# Designing a minibinder against a PemK/MazF toxin

The target is a type II toxin-antitoxin system PemK/MazF family toxin from *Faecalibaculum rodentium*.

Target sequence: MNKLLFHPGDIIANVNFSPVTGHEQAKIRPALIVSSADYQRLTGLCVVVPISSNTKPYPMHVPLDERTSTYGCIYAEHPRAMDLVARQAVKKEECPQDILDEVLKRVALIFPNTSYDID

Starting binder sequence: QREERAEAAQRLAAAVILLLFDPGLSEEQKERIREEFADKAEELVEKYADPDDSDTRKILRFFRELRAR

Folding the sequences together gives this model.
């Protein structure tokens, strides 16, 4: 059976980003794929970043615009590696390349120094 | 809290993975990221993330294979 491959720029509609341990409700959000199909073939995982309707300006957030039906900002500071095939994820649309490029730049800023505080 | 630490560990691991596969980074830059952060990311995921979660197991397998090179 062929596995579904995701590509950088794919937007997925309903991804559960939060463990439901001690939390009242799982937080399901759209997500942007930022990893390659080659990485997925190797590991079974995709790296994603969540999209939130909270569009308050913040340097690590990249807003979507009218070119997508998905609304909100991409939270580049919250990447997550997930098995999207196991989650039965379905591609909704594609993110414009310029927005994807900006997201990738922002993820790299997680490592501007020799160490990161985990928050 | 353990949940917050698990989320932070998962973010660090995902960021390391993404950057190690980023064609825009030189091999020297990737090696520095691997040397400085890969063992830390693996340690934190192992310590705080749910060991029964299949994503967690695949993440840890990736880092173990990376370390064994």
């Amino acid at each position: 059976m062929n596995k579904l491959l995701f590509h950088p720029g794919d937007i997925i509609a309903n991804v559960n980003f939060s463990p439901v341990t001690g939390h009242e409700q799982a937080k399901i959000r759209p997500a942007l794929i930022v990893s390659s199909a080659d990485y997925q073939r190797l590991t079974g995982l995709c790296v994603v970043v969540p999209i939130s309707s909270n569009t308050k300006p913040y340097p690590m957030h990249v807003p979507l615009d009218e070119r997508t039906s998905t609304y909100g900002c991409i939270y580049a500071e919250h990447p997550r590696a997930m098995d999207l095939v196991a989650r039965q994820a379905v591609k909704k649309e594609e993110c414009p390349q310029d927005i994807l490029d900006e997201v990738l730049k922002r993820v790299a800023l997680i490592f501007p120094n020799t160490s990161y505080d985990i928050d | 809290q353990r949940e917050e630490r698990a989320e932070a560990a998962q973010r660090l691991a995902a960021a390391v993975i993404l950057l190690l596969f980023d064609p825009g980074l030189s091999e020297e830059q990737k090696e520095r990221i691997r040397e400085e952060f890969a063992d830390k990311a693996e340690e934190l995921v192992e310590k705080y993330a749910d060991p029964d979660d299949s994503d967690t197991r695949k993440i840890l397998r990736f880092f173990r294979e990376l370390r064994a090179r």

However plausible they look, all structures and binding effects here are computed, not measured.

## F21→D

Is the F21→D mutant expected to keep, gain or lose binding? It is likely to gain. In the binder's first helix, phenylalanine rests against target Y39. Aspartate keeps that contact and adds hydrogen bonds to target S36, including its backbone, which probably explains the improvement. This mutant becomes the parent sequence, on which subsequent replacements are made.

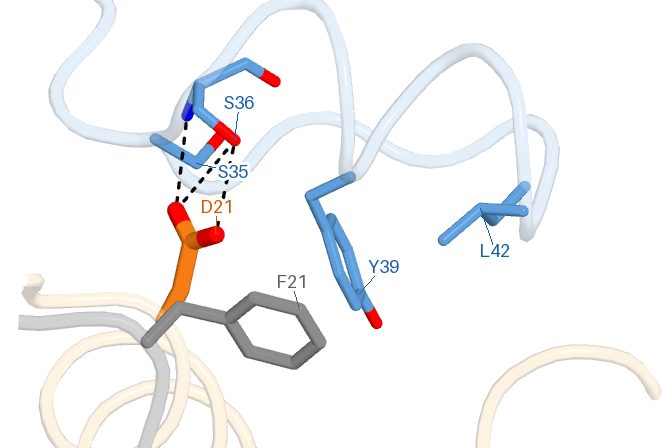
F21→D near target S35, S36, Y39 and L42, with the old side chain gray, the new one orange and target residues blue. Here and below, any dashes link polar atoms that lie close in one sampled model; the text follows the consensus of the predictions, so the two can differ.

## F62→Y

What's the verdict on F62→Y? Unfavorable: predicted binding weakens, so the parent sequence stays. Either ring, projecting from the third helix, lies against target Y39. The contacts don't explain the loss, though the added hydroxyl may be costly to bury without a partner.

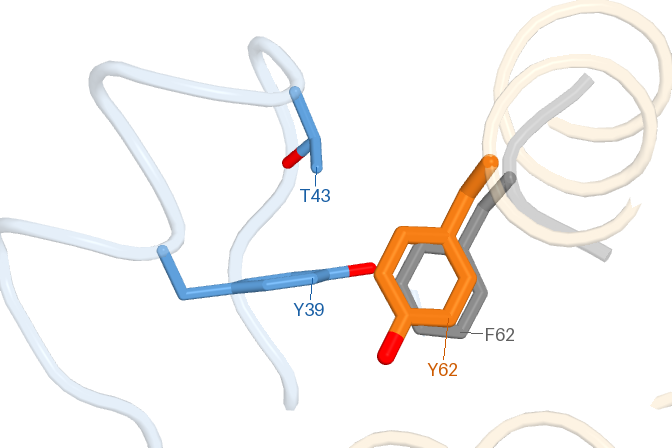
F62→Y beside target Y39 and T43.

## Q10→R + D50→Q + F62→E

How does Q10→R + D50→Q + F62→E affect the modelled complex? It greatly destabilises it. In the parent sequence, Q10 hydrogen-bonds to target R80, F62 touches target Y39, and D50 has no lasting contact. The mutant cannot be placed reliably on the target. Repulsion between arginines or the loss of an aromatic ring could be responsible, but the effects can't be separated.

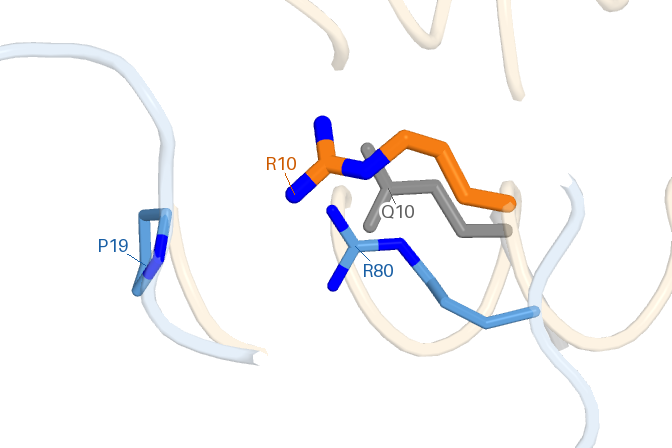
Q10→R near target P19 and R80, with the mutant overlaid on the parent's pose.

## I17→L + E36→N + F37→Y

Is I17→L + E36→N + F37→Y likely to harm binding? Yes, it is predicted to. In the second helix, Y37 retains the contacts with target F111 and T114 and adds a hydrogen bond to T114, which binder N36 only grazes. In the first helix, L17 loses touch with target V47, a loss that may outweigh the new bond.

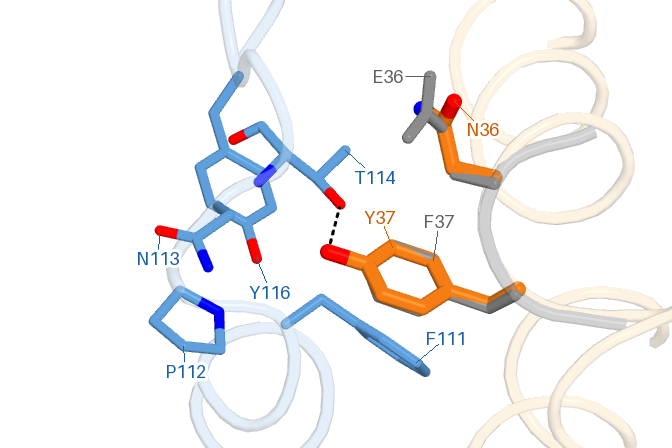
F37→Y and E36→N among target F111, P112, N113, T114 and Y116.

## D21→E

Should D21→E keep, gain or lose binding? It is expected to lose a great deal. Glutamate still hydrogen-bonds to target S36 and touches Y39, and now reaches S35, while binder F37 parts from target T114. These modest changes don't account for so large a drop, but the longer side chain may make the same bonds only under strain.

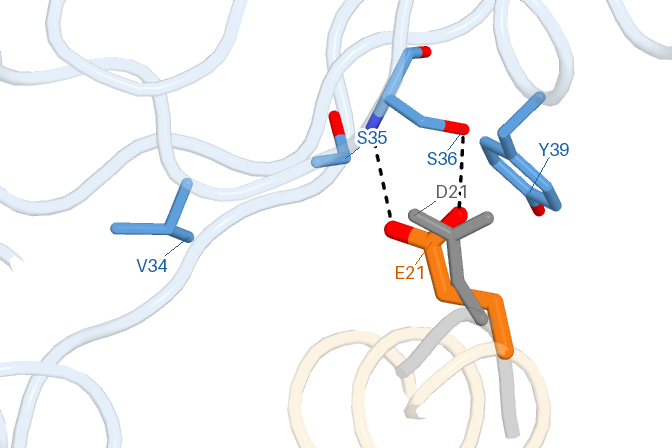
D21→E alongside target V34, S35, S36 and Y39.

## D55→S

Where does D55→S leave binding? Much weaker, by prediction. At this third-helix position, serine preserves the contact with target M82 and the hydrogen bond to the target's D83 backbone, but cannot form aspartate's salt bridge with target R87. That charge pair seems important, since new contacts, including a hydrogen bond from binder S54 to target D83, fail to compensate.

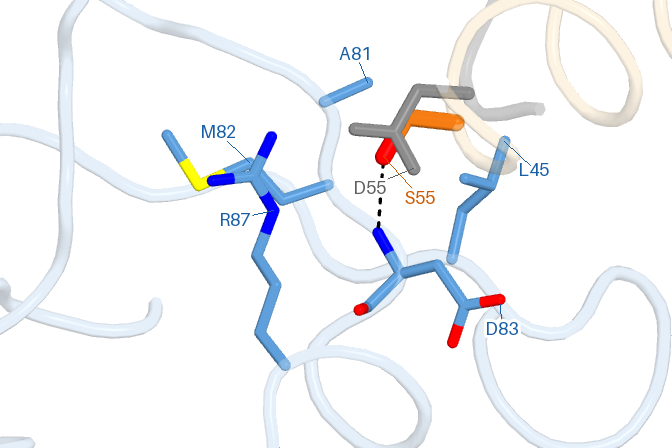
D55→S with target M82, D83 and R87 nearby.

## R32→A + E36→A + F62→W

What does R32→A + E36→A + F62→W do to the bound state? Its computed stability is about the same, and the mutant is not adopted. Binder positions 32 and 36 have no persistent target contact before or after. Tryptophan keeps target Y39 and adds T43, but packing is lost elsewhere, including between binder L18 and target V47. The gains and losses may cancel.

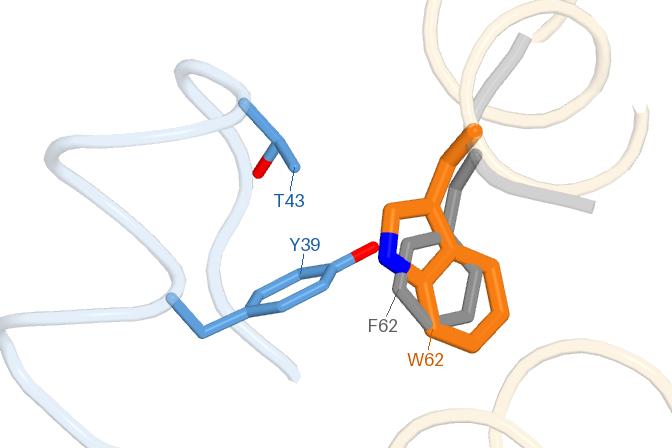
F62→W next to target Y39 and T43.

## L18→M + L19→M + D21→L

Would L18→M + L19→M + D21→L hurt binding? Yes, it is expected to. Binder L21 touches target Y39 and L42 but gives up the hydrogen bonds to S36. Both methionines meet target F111, while contacts with target L104, V107 and A108 disappear. The binder shifts, and its L12 and V16 come away from F111. Losing the polar anchor might allow that slide, though no replacement is tested alone.

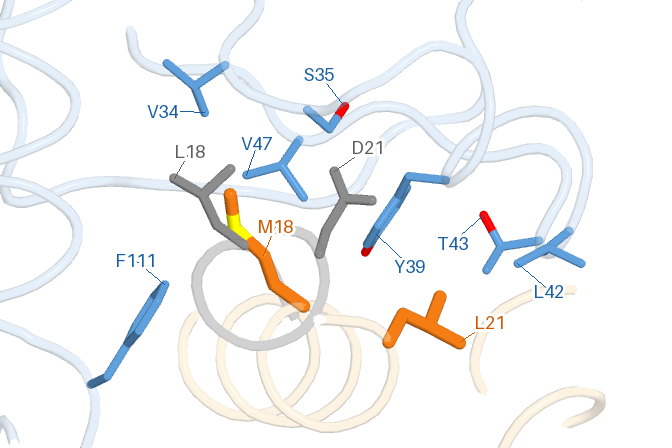
L18→M and D21→L amid target V34, Y39, L42, V47 and F111.

## I17→L

Does I17→L on its own keep, gain or lose binding? The prediction is a loss. Isoleucine touches target Y39 and V47, whereas leucine again reaches only Y39. The two side chains are the same size but branch at different carbons, so shape appears to matter at this hydrophobic patch.

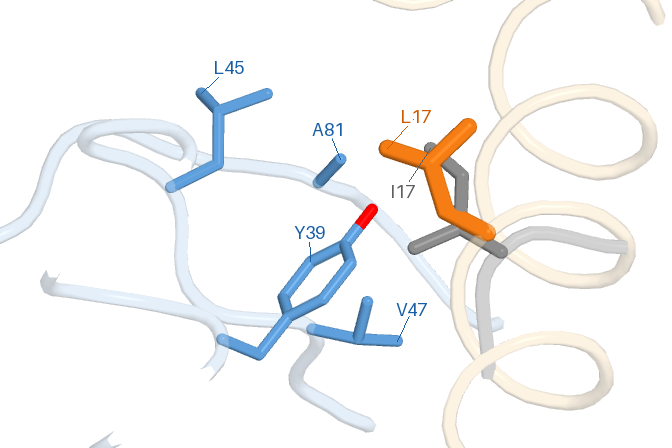
I17→L facing target Y39, L45, V47 and A81.

## R11→E

What's the verdict on R11→E? Favorable: stronger predicted binding. Arginine in the first helix simply leans on target H78. Glutamate hydrogen-bonds to it and also touches target P79, and its negative charge may better suit the neighbourhood of target R80. Farther away, binder D22 and L25 engage target Y116. E11 joins D21 in the parent sequence.

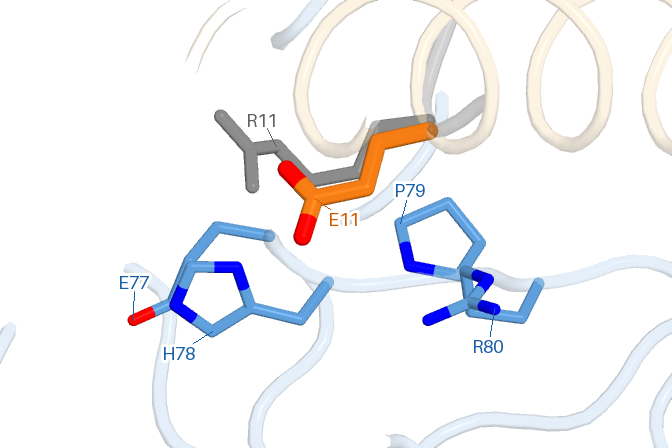
R11→E beside target E77, H78, P79 and R80.

## G24→K

How does the bound state respond to G24→K? It is essentially unaltered in the model, so glycine stays. Lysine in this binder loop forms a new salt bridge with target D101. Such a pair may earn little if water competes for the charges and a flexible side chain must be held still.

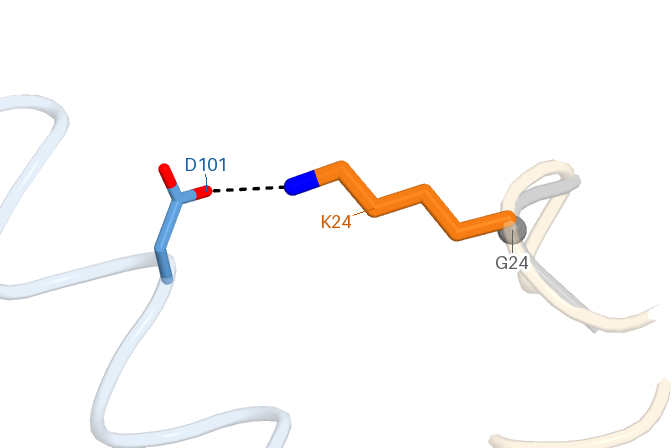
G24→K and target D101.

## E3→H

Is E3→H likely to be harmful? No, its predicted effect is neutral, and it is not retained. Near the start of the first helix, histidine trades glutamate's contact with target P19 for one with T21, apparently an even exchange.

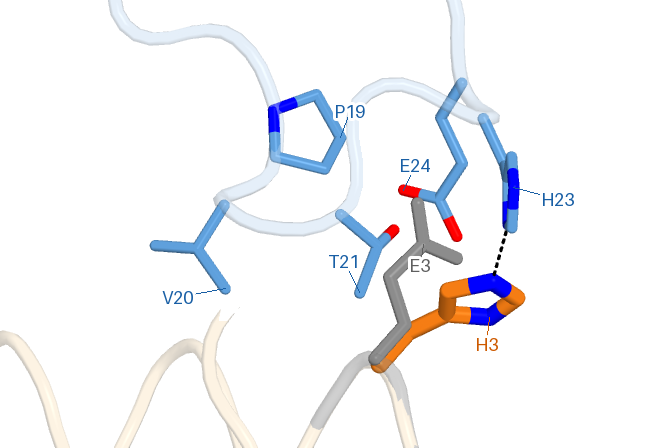
E3→H near target P19, T21 and E24.

## L19→K + L25→I + K58→A

Will L19→K + L25→I + K58→A keep, gain or lose binding? It is expected to lose. Binder K19 hydrogen-bonds to the target backbone at A108 and I110, but brings a charge beside hydrophobic F111. Binder I25 lets go of target Y116, as does D22. In the third helix, A58 still touches target L45 but lacks the salt bridge to D83. Any of these could contribute.

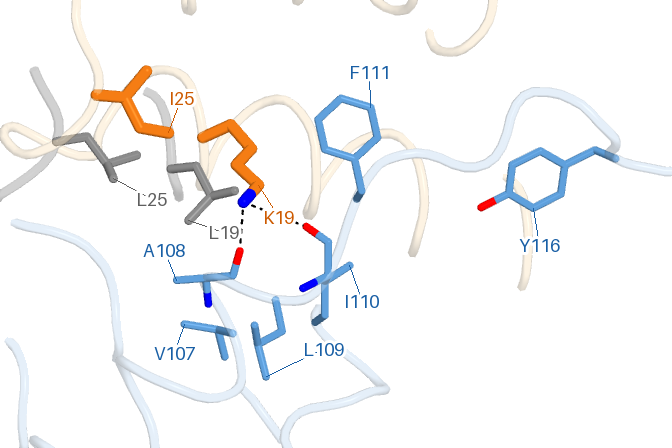
L19→K and L25→I around target A108, I110, F111 and Y116.

## L25→F

How does L25→F fare? Predicted binding shows no real change, so leucine remains. This loop residue switches from target Y116 to A108 and T114, suggesting that the ring relocates packing without improving it.

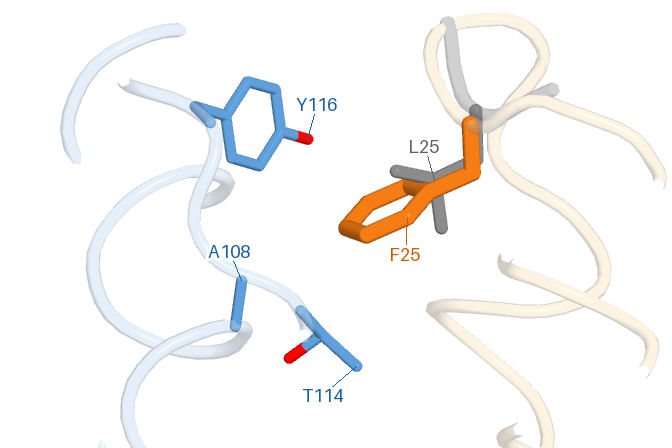
L25→F among target A108, T114 and Y116.

## L18→V + G24→K + Q29→M

What is the impact of L18→V + G24→K + Q29→M on the bound state? It is predicted to be stabilised, and all three replacements enter the parent sequence. The smaller V18 keeps target V34, S35 and V47 but releases L104 and V107, and binder L19 picks up V107. Binder K24 pairs with target D101 and touches I118. In the second helix, M29 settles against target T114 and S115, where glutamine only brushed S115. Since G24→K alone was neutral, the gain probably involves the other replacements or the combination.

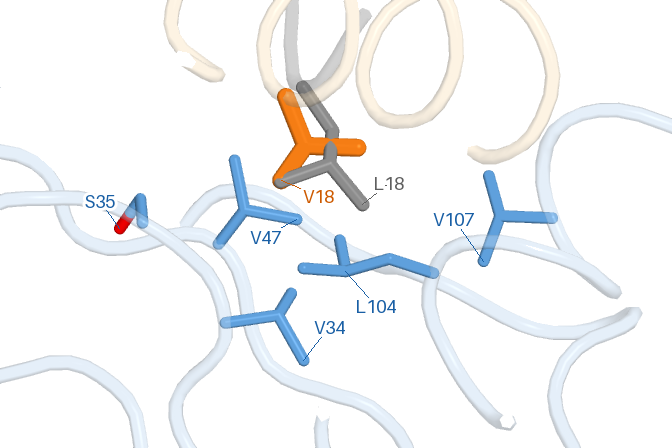
L18→V amid target V34, S35, V47, L104 and V107.

## Q10→V

Does Q10→V damage binding? No, it is computed to be neutral, and glutamine stays. Valine loses the hydrogen bond to target R80 but still rests against it, while binder E3 gains a contact with target T21. That hydrogen bond seems dispensable.

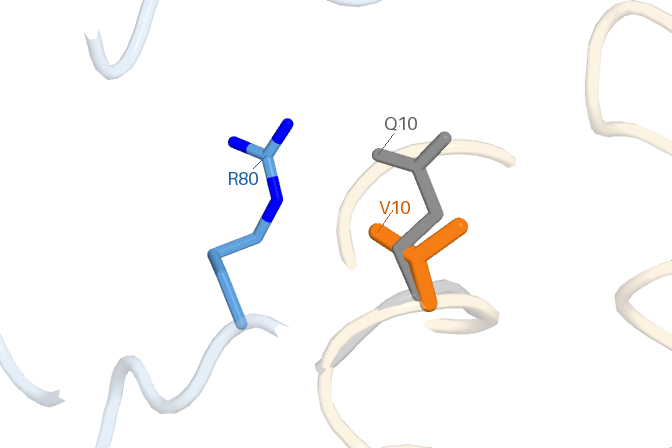
Q10→V beside target R80.

## I59→W

Should we expect I59→W to keep, gain or lose binding? A large loss is predicted. Isoleucine in the third helix sits against target A81, whereas tryptophan only skims Y39, L45 and A81. Binder Q10 also loses its hydrogen bond to target R80. The bulky ring probably cannot fit where isoleucine does.

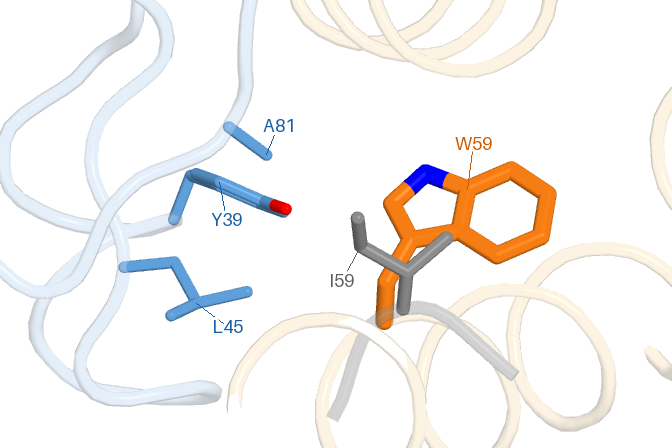
I59→W near target Y39, L45 and A81.

## E11→D + A14→L + K24→R

What's the verdict on E11→D + A14→L + K24→R? Strongly unfavorable: much weaker predicted binding. In the parent sequence, E11 hydrogen-bonds to target H78, A14 nestles against target P79 and R80, and K24 pairs with target D101. No dependable bound arrangement emerges for the mutant, so the cause is uncertain. Leucine may crowd alanine's space, or aspartate may fall short of H78.

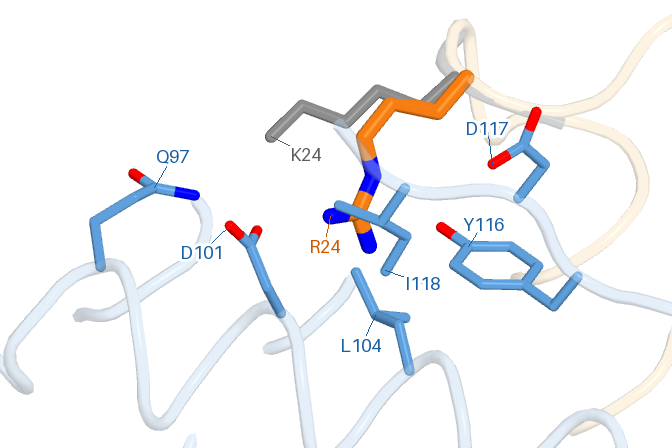
K24→R near target D101, Y116 and I118, with the mutant overlaid on the parent's pose.

## What this target wants from a binder

The best design carries R11→E + L18→V + F21→D + G24→K + Q29→M and is predicted to bind far better than the start, with a confidently modelled interface.

Final binder sequence: QREERAEAAQELAAAVIVLLDDPKLSEEMKERIREEFADKAEELVEKYADPDDSDTRKILRFFRELRAR

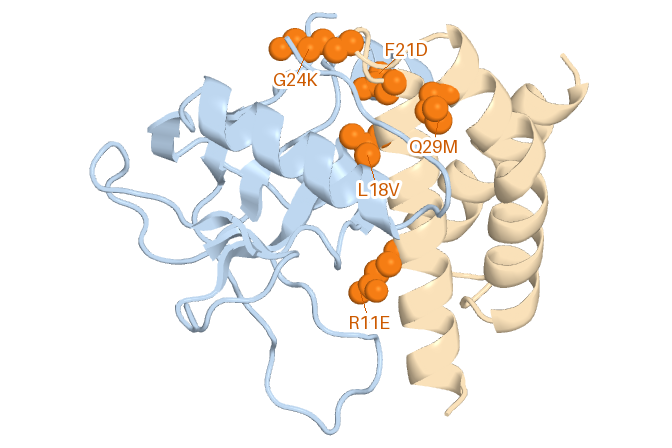
The final complex, with the target pale blue, the binder pale orange and side chains that differ from the start as orange spheres.

The predictions favor a hydrophobic face on the binder's first helix. Its L12, A15, V16 and L19 gather around target F111, a small A14 lies against target P79 and R80, and I17 and V18 cover target Y39, V47 and V34. In the third helix, they favor isoleucine at 59 and phenylalanine at 62, although tryptophan at 62 is tolerated in one combination.

Around that packing, they favor well-placed acidic side chains: binder D21 for target S36, E11 for target H78, and D55 for target R87. Binder K58 pairs with target D83 and M29 reaches the target's tail, though neither is tested alone. Binder positions 3, 10, 24 and 25 each accept a single replacement with little effect.

The predictions argue against lengthening D21, swapping D55 for serine, moving the branch of I17, adding a hydroxyl to F62 or putting tryptophan at 59. An extra hydrogen bond or salt bridge does not by itself ensure stronger predicted binding.